# Side-chain substitutions in a minibinder against a fungal GAF domain

The binder covers a mostly helical surface of a GAF domain-containing protein from Hypocreales, formed by stretches near the two ends of the target's sequence. Leucine, isoleucine and valine side chains lie there among lysines and other polar residues. The binder, a 67-residue miniprotein, meets this surface with two helices joined by a loop.

Target sequence: MADSHLNLIIDVAKETNSNSPAADIWRALDTAVSTIFPNQLFTISVYDQATGTTCRLYTTRNDVQPLSARKKVTQSAWSNQVLQDGKQFYGQSIEEIKKSFSEWEFLSTIGCESVLNTPVRNNATGAIVGTLNILGEPHAFDESPVKLAVVLGQLVSGAIEACREDILSMPFEGKMETV

Starting binder: MKRRRDDDDDDDDDDDDKKEEKKETKDDLKIVFRLLESTNNNSDFREVVIEMIKELKKELKELLKKE

Modelled complex:
Amino acid sequence: MADSHLNLIIDVAKETNSNSPAADIWRALDTAVSTIFPNQLFTISVYDQATGTTCRLYTTRNDVQPLSARKKVTQSAWSNQVLQDGKQFYGQSIEEIKKSFSEWEFLSTIGCESVLNTPVRNNATGAIVGTLNILGEPHAFDESPVKLAVVLGQLVSGAIEACREDILSMPFEGKMETV
Amino acid sequence: MKRRRDDDDDDDDDDDDKKEEKKETKDDLKIVFRLLESTNNNSDFREVVIEMIKELKKELKELLKKE
């Protein structure tokens, strides 16, 4: 592990241990993610199993991937892998993104032609509560230390759950996509 | 991020910096050990946390050798 990566992970842990406001936790997390996984777009989604929906609670590009945007979860190969089996997904190029994401064409226009999705679990129960979503240029994460995204997710799982009710109550007027 | 060793000859500030580095590394170890002690059952999480502990122990060992 690179020494700079270690310090970045510890900084996230310090924010969560301090009961910092969510904005400070996301700032530390985004600094770690952008350094370890240089990217075009980083988002965090909460997964609400009761309603079968995901909802975006953090975005680095609110102008094109806004907060509170929702997707209905279906029995797709992606949702089975990420939201049911709790396994990371790495789509290396636009060809992989086409297979899993109906919005692939728009994602390409904003420089997002690869994706690393990391499920986040409740630390006590193991239930999947959300995802970290890192999108970049083609093949951006081929050499990336993808297990560090798992660690970062687990550090912030409590913060994701704490935001769930508020973000799900936030109005969203756009079309609900599926996943 | 690892702090670079300084080979400057006017080193009083270097000694204070190294004491601060040792304290920081020990404090970081306490944080990371707490992560390992959590009820987290995720094997990938635990694997990375154990690696973090190994790196911090190595860093502390190097700092103690320079005393």
């Amino acid at each position: 592990m690179a020494d700079s990566h270690l310090n970045l992970i510890i900084d996230v842990a310090k924010e969560t241990n301090s009961n910092s406001p969510a904005a400070d936790i996301w700032r530390a997390l985004d600094t770690a993610v952008s350094t370890i996984f240089p990217n075009q777009l980083f988002t965090i989604s909460v997964y609400d199993q009761a309603t079968g929906t995901t909802c975006r609670l953090y975005t680095t590009r609110n102008d094109v991937q806004p907060l509170s945007a929702r997707k209905k979860v279906t029995q797709s190969a992606w949702s089975n892998q990420v939201l049911q089996d709790g396994k990371q997904f790495y789509g290396q190029s636009i060809e992989e993104i086409k297979k899993s994401f109906s919005e692939w064409e728009f994602l390409s226009t904003i420089g997002c032609e690869s994706v690393l999705n990391t499920p986040v679990r409740n630390n006590a129960t193991g239930a999947i509560v959300g995802t970290l979503n890192i999108l970049g240029e083609p093949h951006a994460f081929d050499e990336s230390p993808v297990k560090l995204a798992v660690v970062l997710g687990q550090l912030v799982s409590g913060a994701i759950e704490a935001c769930r009710e508020d973000i799900l109550s936030m109005p969203f007027e756009g079309k609900m996509e599926t996943v | 991020m690892k702090r670079r060793r300084d080979d400057d000859d006017d080193d009083d500030d270097d000694d204070d910096d190294k004491k601060e580095e040792k304290k920081e590394t020990k404090d970081d170890l306490k944080i990371v050990f707490r992560l390992l002690e959590s009820t987290n059952n995720n094997s990938d999480f635990r694997e990375v946390v154990i690696e973090m502990i190994k790196e911090l122990k190595k860093e502390l060992k190097e700092l103690l050798k320079k005393e």

All structures and effects on binding described here are computed, not measured. Each variant makes one substitution in the reference, meaning the best design so far, and is compared with it.

## N41K

Is N41K predicted to let the binder engage the target more strongly?

Prediction: No, less strongly. N41, in the binder's connecting loop, only grazes target N123. Lysine adds length and a positive charge, but the variant cannot be placed reliably on the target, so the cause is unclear. The starting design remains the reference.

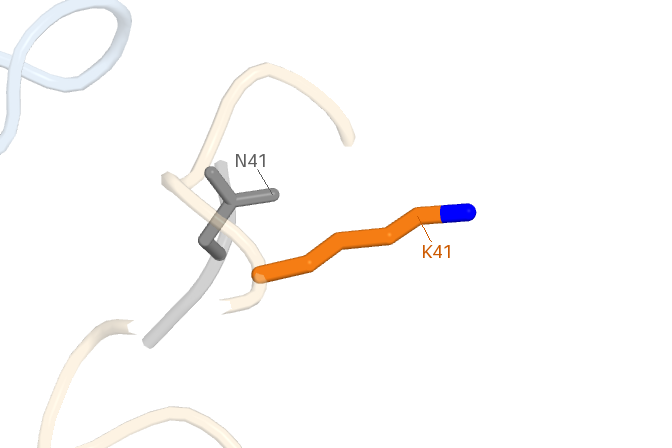
N41K, with no target residue near enough to draw; close-ups show the old side chain in gray, the new one in orange and target residues in blue. Each close-up shows one of several predicted models, with close polar atoms joined by dashes; only those that persist from model to model count as bonds in the text.

## L56F

Is L56F expected to be bad news for binding?

Prediction: Neither good nor bad. In the binder's second helix, L56 rests against target L6, while the larger phenylalanine also reaches H5, I9 and L148. The binder shifts, gaining some contacts elsewhere and losing others, including that of binder F45 with target V151. These changes may cancel out, and leucine stays.

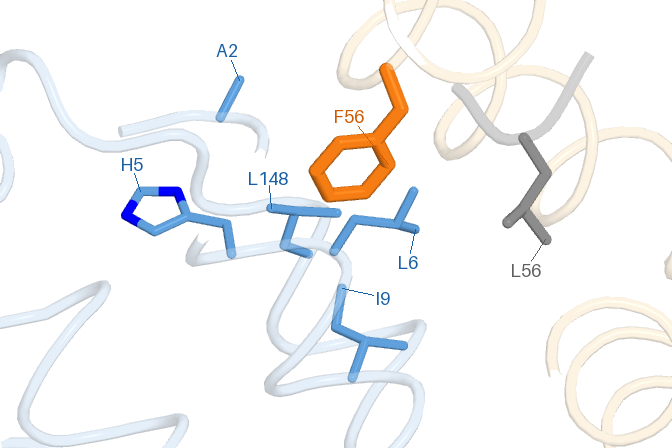
L56F with target A2, H5, L6, I9 and L148.

## M1S

Would the M1S variant be expected to bind less well than the reference?

Prediction: No, about as well. The binder's M1 lies against target S4 and makes a backbone hydrogen bond to N7. Serine holds no lasting contact, while a salt bridge appears between binder D44 and target K147. The terminal contacts seem dispensable, but the substitution is not adopted.

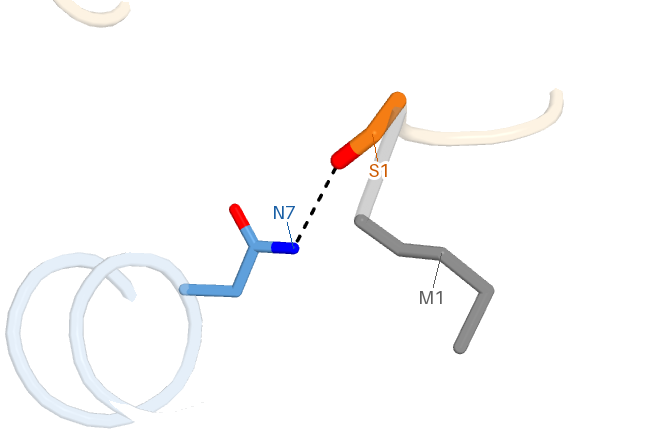
M1S with target N7.

## L35Y

Which better describes the L35Y variant in the model: a stronger binder than the reference, or a weaker one?

Prediction: A weaker one. L35, in the binder's first helix, makes a hydrophobic contact with target L155. With tyrosine, no dependable binding arrangement emerges. A bulky ring with a polar tip may fit poorly here, and leucine is retained.

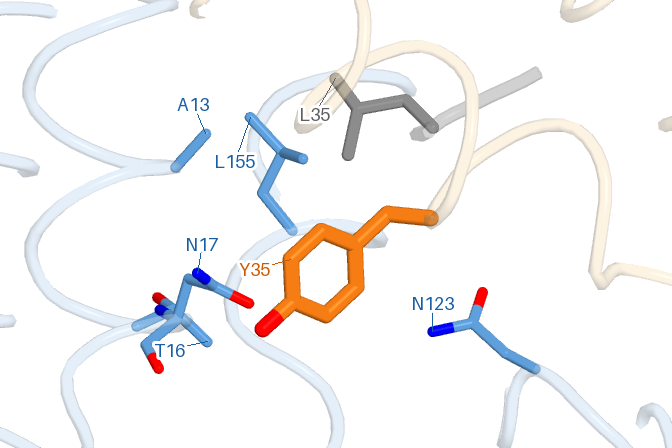
L35Y with target A13, T16, N17, N123 and L155.

## L35I

Should L35I give stronger predicted engagement of the target?

Prediction: No, far weaker. Isoleucine matches leucine in size and hydrophobicity, but branches closer to the backbone and is somewhat less suited to helices. The binder's placement again becomes uncertain. Taken with L35Y, this suggests that the contact with target L155 depends on leucine's particular shape, so L35 stays.

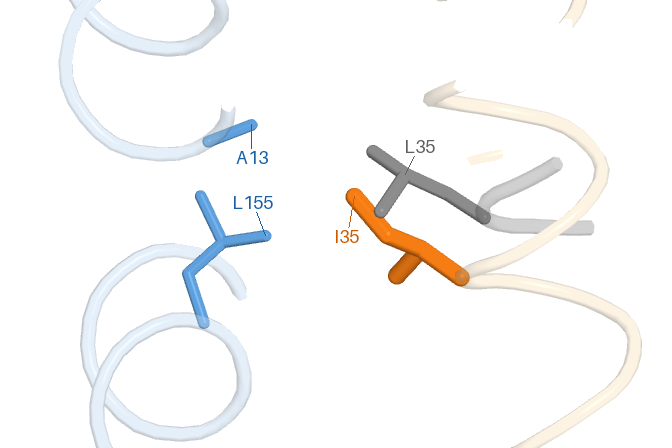
L35I with target A13 and L155.

## I31L

Does the model treat I31L as bad news for binding?

Prediction: No, it is good news. In the binder's first helix, I31 touches target K14, whereas leucine lies against A13, K14 and N17. Elsewhere, binder R34 gains a hydrogen bond to target N17, binder D44 a salt bridge with target K147, and binder L56 a contact with target I10. Branching farther from the backbone may let leucine settle better along the target helix. The I31L variant becomes the reference.

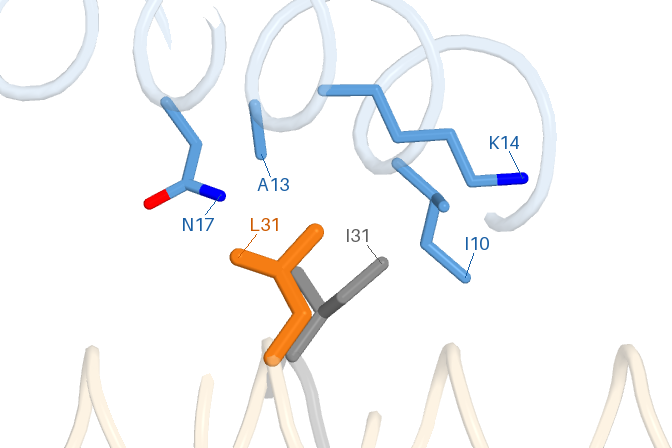
I31L with target I10, A13, K14 and N17.

## V32F

Would the V32F variant be predicted to bind less well than the reference?

Prediction: Yes, less well. V32, in the binder's first helix, now only brushes target I10. Phenylalanine presses against both I9 and I10, but binder L31, V48 and L56 lose contact with target K14, L148 and I10, respectively. The ring probably gains its contacts at the expense of the surrounding fit. Valine is kept.

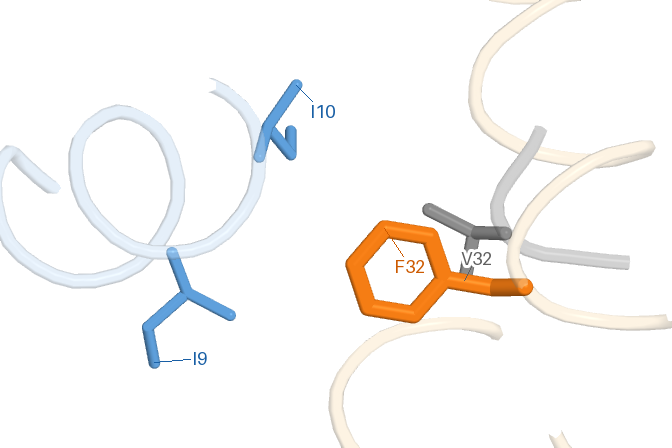
V32F with target I9 and I10.

## D44E

Is the D44E variant modelled as a stronger binder than the reference, or a weaker one?

Prediction: A much weaker one. D44, early in the binder's second helix, lies against target K147 and forms a salt bridge with it. Glutamate keeps the charge and adds a methylene group, yet no reliable complex is found. Charge alone appears insufficient in this reference, and aspartate stays.

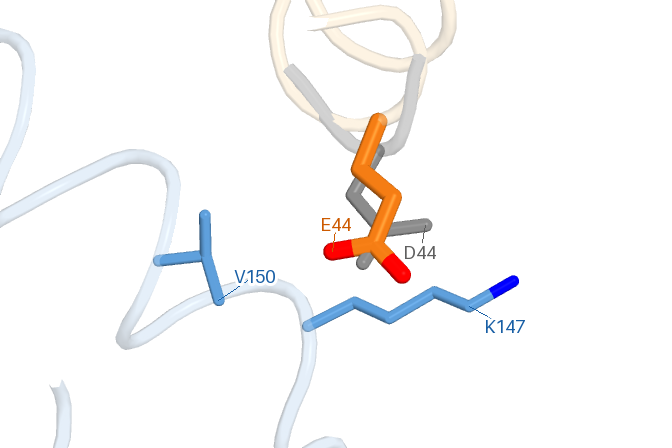
D44E with target K147 and V150.

## D44G

Is D44G expected to let the binder hold the target more strongly?

Prediction: No, far less strongly. Glycine removes the side chain that pairs with target K147 and makes the helix backbone more flexible. Either could contribute, but the modelled arrangement is too uncertain to tell. The reference is unchanged.

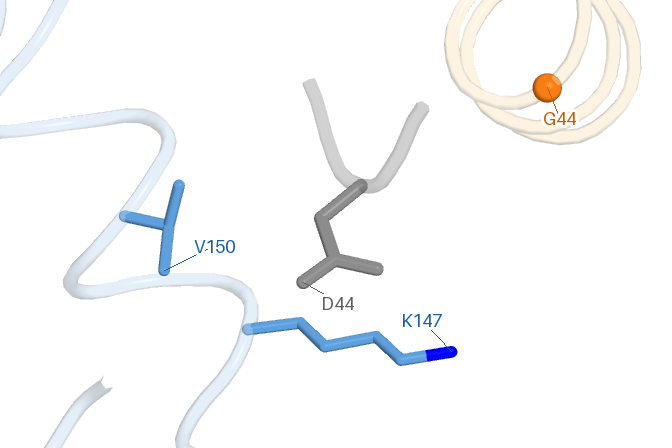
D44G with target K147 and V150.

## E51I

Is E51I bad news for predicted binding?

Prediction: Neither good nor bad. E51, in the binder's second helix, rests on the target's M1 and hydrogen-bonds to its backbone. Isoleucine cannot make that side-chain bond and has only a glancing contact with the same residue. The interaction appears to add little, and glutamate remains.

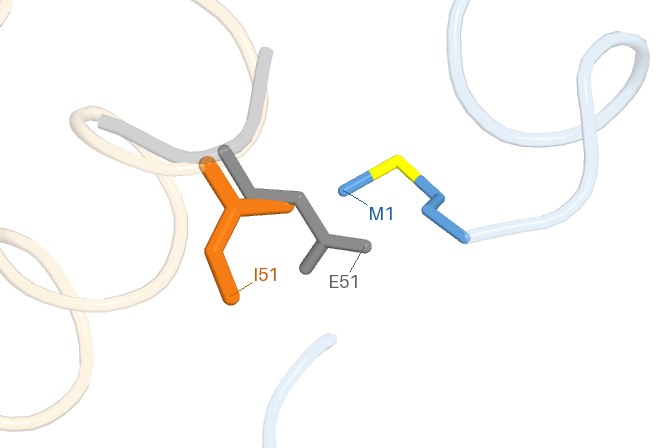
E51I with target M1.

## T39N

Would the T39N variant bind less well than the reference in the model?

Prediction: No, it would bind better. T39, in the binder's loop, lightly touches target N123, and asparagine lightly touches both N123 and Q154. Binder D44 also gains contact with target V150, and binder E47 with target K147. An amide suits these polar neighbours, though the benefit may come from how the loop seats the second helix. The reference now carries I31L+T39N.

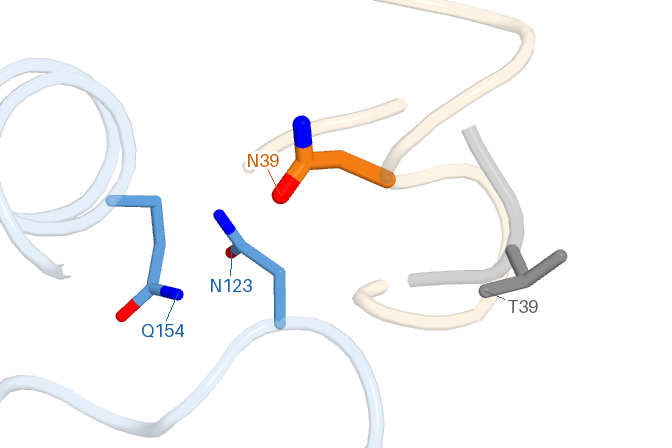
T39N with target N123 and Q154.

## N41K with I31L+T39N in place

Which is expected of the N41K variant in this background: stronger binding than the reference, or weaker?

Prediction: Much weaker. Neither asparagine nor lysine at this loop position holds a lasting target contact. The binder nevertheless shifts, and its E47 no longer rests against target K147. Both N41K results would fit an indirect role for asparagine in shaping the loop. N41 stays.

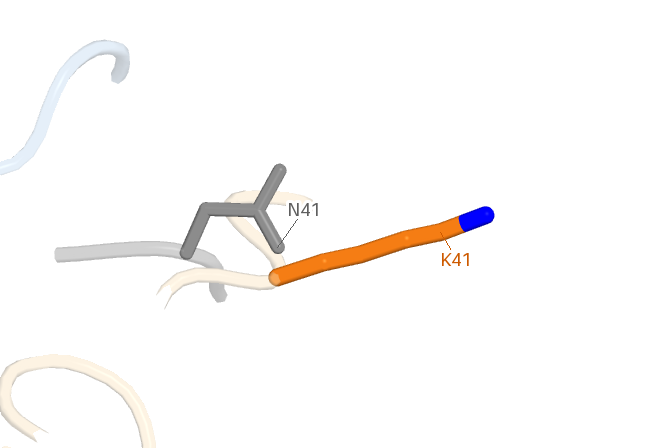
N41K, with no target residue close enough to be shown.

## N42F

Will N42F strengthen the binder's predicted hold on the target?

Prediction: No, it greatly weakens it. The binder's loop residue N42 skims target V150 and Q154, while phenylalanine lies against R121 and Q154. These added contacts do not explain the loss. The loop may need asparagine's backbone preferences, or the ring may suit this polar edge poorly. The substitution is dropped.

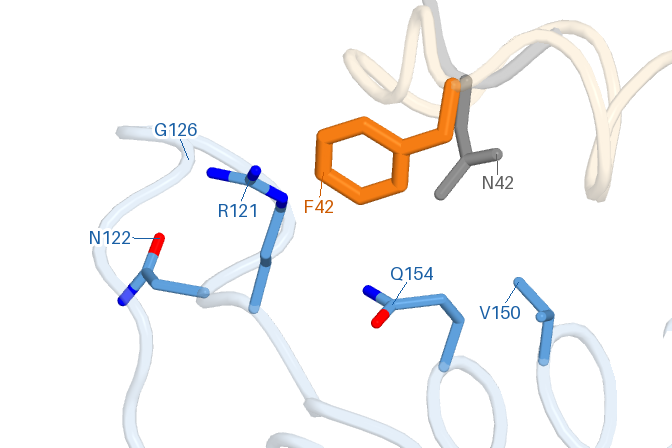
N42F with target R121, N122, G126, V150 and Q154.

## E55Q

Is E55Q predicted to be bad news for binding?

Prediction: No, it is good news. E55, in the binder's second helix, touches the target's M1 and hydrogen-bonds to its backbone, but sits near the like charge of target D3. Glutamine keeps the M1 interactions, hydrogen-bonds to D3 and also reaches target L6. Exchanging repulsion for a hydrogen bond, with almost no change in size, probably explains the gain. The reference becomes I31L+T39N+E55Q.

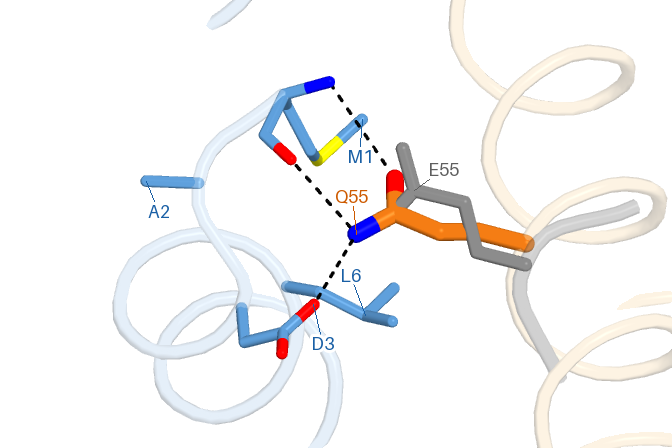
E55Q with target M1, A2, D3 and L6.

## S38P

Would the S38P variant be expected to bind less well than the reference?

Prediction: Yes, far less well. S38 ends the binder's first helix, and both serine and proline make only slight contact with target N123. However, the variant sits differently on the target. Proline restricts the backbone and lacks an amide hydrogen, so it may distort the turn into the loop. Serine is retained.

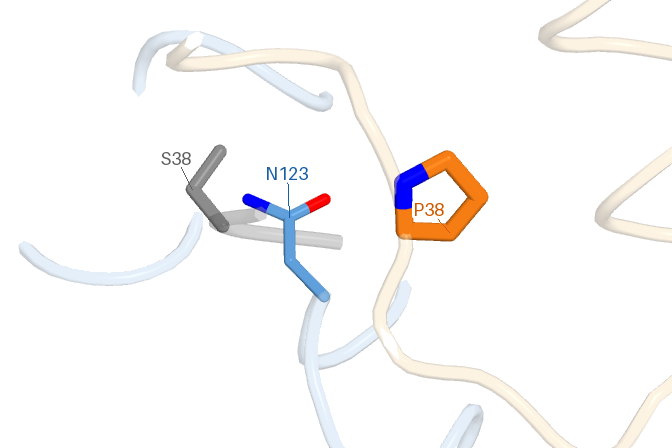
S38P with target N123.

## D44E with I31L+T39N+E55Q in place

Is this D44E variant predicted to be a stronger binder than the reference, or a weaker one?

Prediction: Neither; it binds equivalently. Binder D44 touches target K147 and V150 and forms a salt bridge with K147. Glutamate keeps only the V150 contact, and binder E47 stops resting against K147. The same substitution was very costly before T39N+E55Q, so the improved interface may depend less on this salt bridge. Aspartate stays.

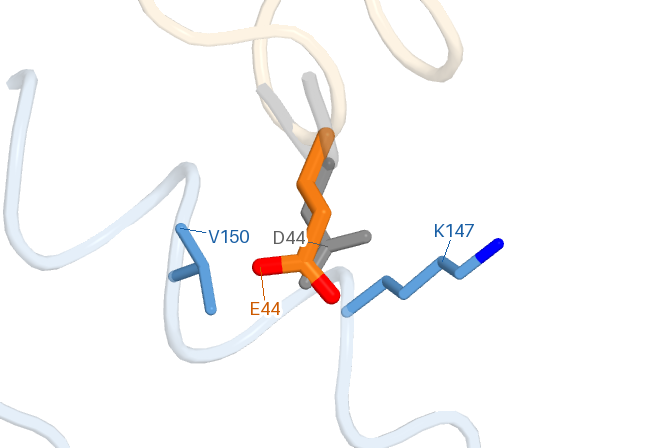
D44E with target K147 and V150.

## D28Q

Is D28Q expected to let the binder engage the target more strongly?

Prediction: No, about as strongly. D28, in the binder's first helix, touches target I10 and forms a salt bridge with K14. Neutral glutamine keeps the I10 contact without the bridge. Competition from water may make this charge pair worth little. The reference is unchanged.

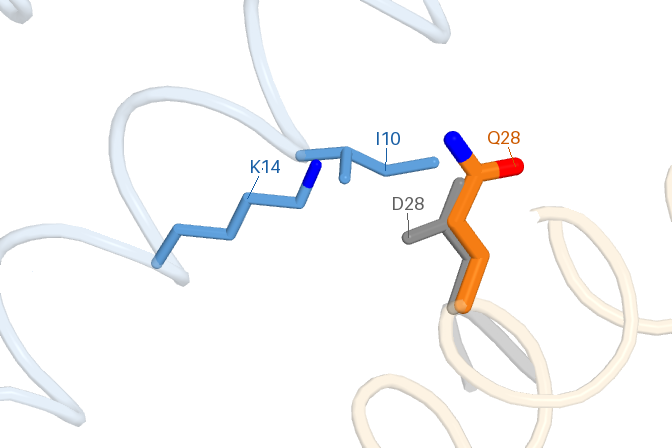
D28Q with target I10 and K14.

## K2F

Does K2F spell bad news for modelled binding?

Prediction: It is neither good nor bad. In the binder's N-terminal tail, neither lysine nor phenylalanine keeps in contact with the target. The ring apparently finds no surface to settle on, and lysine remains.

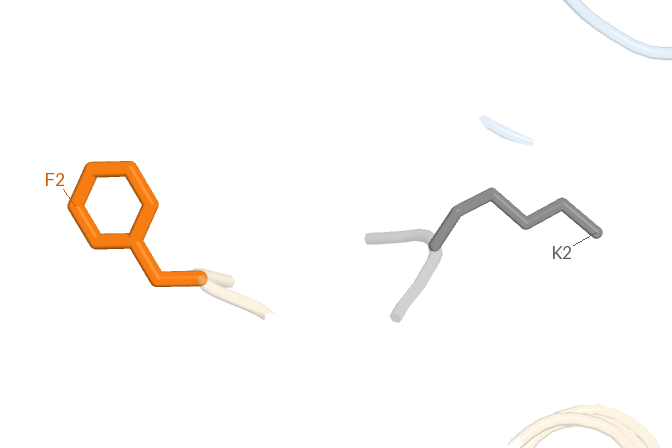
K2F, with no target residue within drawing range.

## What this target wants from a binder

The best design overall carries I31L+T39N+E55Q. It is predicted to bind far better than the starting design, and its interface is modelled with confidence.

Final binder: MKRRRDDDDDDDDDDDDKKEEKKETKDDLKLVFRLLESNNNNSDFREVVIEMIKQLKKELKELLKKE

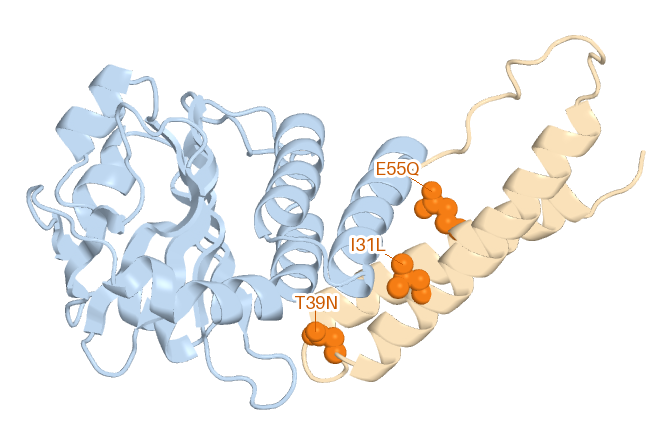
The whole final complex, with the target in pale blue, the binder in pale orange and the side chains that differ from the start as orange spheres.

The predictions favor a closely fitted hydrophobic centre. Binder L31 lies along target A13, K14 and N17, and binder L35 meets target L155, with leucine preferred to isoleucine at both positions. On the second helix, binder F45, V48, M52 and L56 cover target L6, I9, I10, L148 and V151, although of these binder positions only 56 is varied.

At the edges, the predictions favor neutral amides: binder N39, which hydrogen-bonds to target N123 in the final model, and binder Q55 beside target D3. Binder D44 and E47 pair with target K147, and aspartate is the safest choice tested at 44. The binder's N-terminal residues, E51 and the charge of D28 appear to matter less.

The predictions argue against aromatic rings at binder positions 32, 35 and 42, proline at 38, lysine at 41, glycine at 44 and a negative charge facing target D3. Added contacts alone do not ensure better predicted binding, and a residue with little contact of its own can still matter greatly.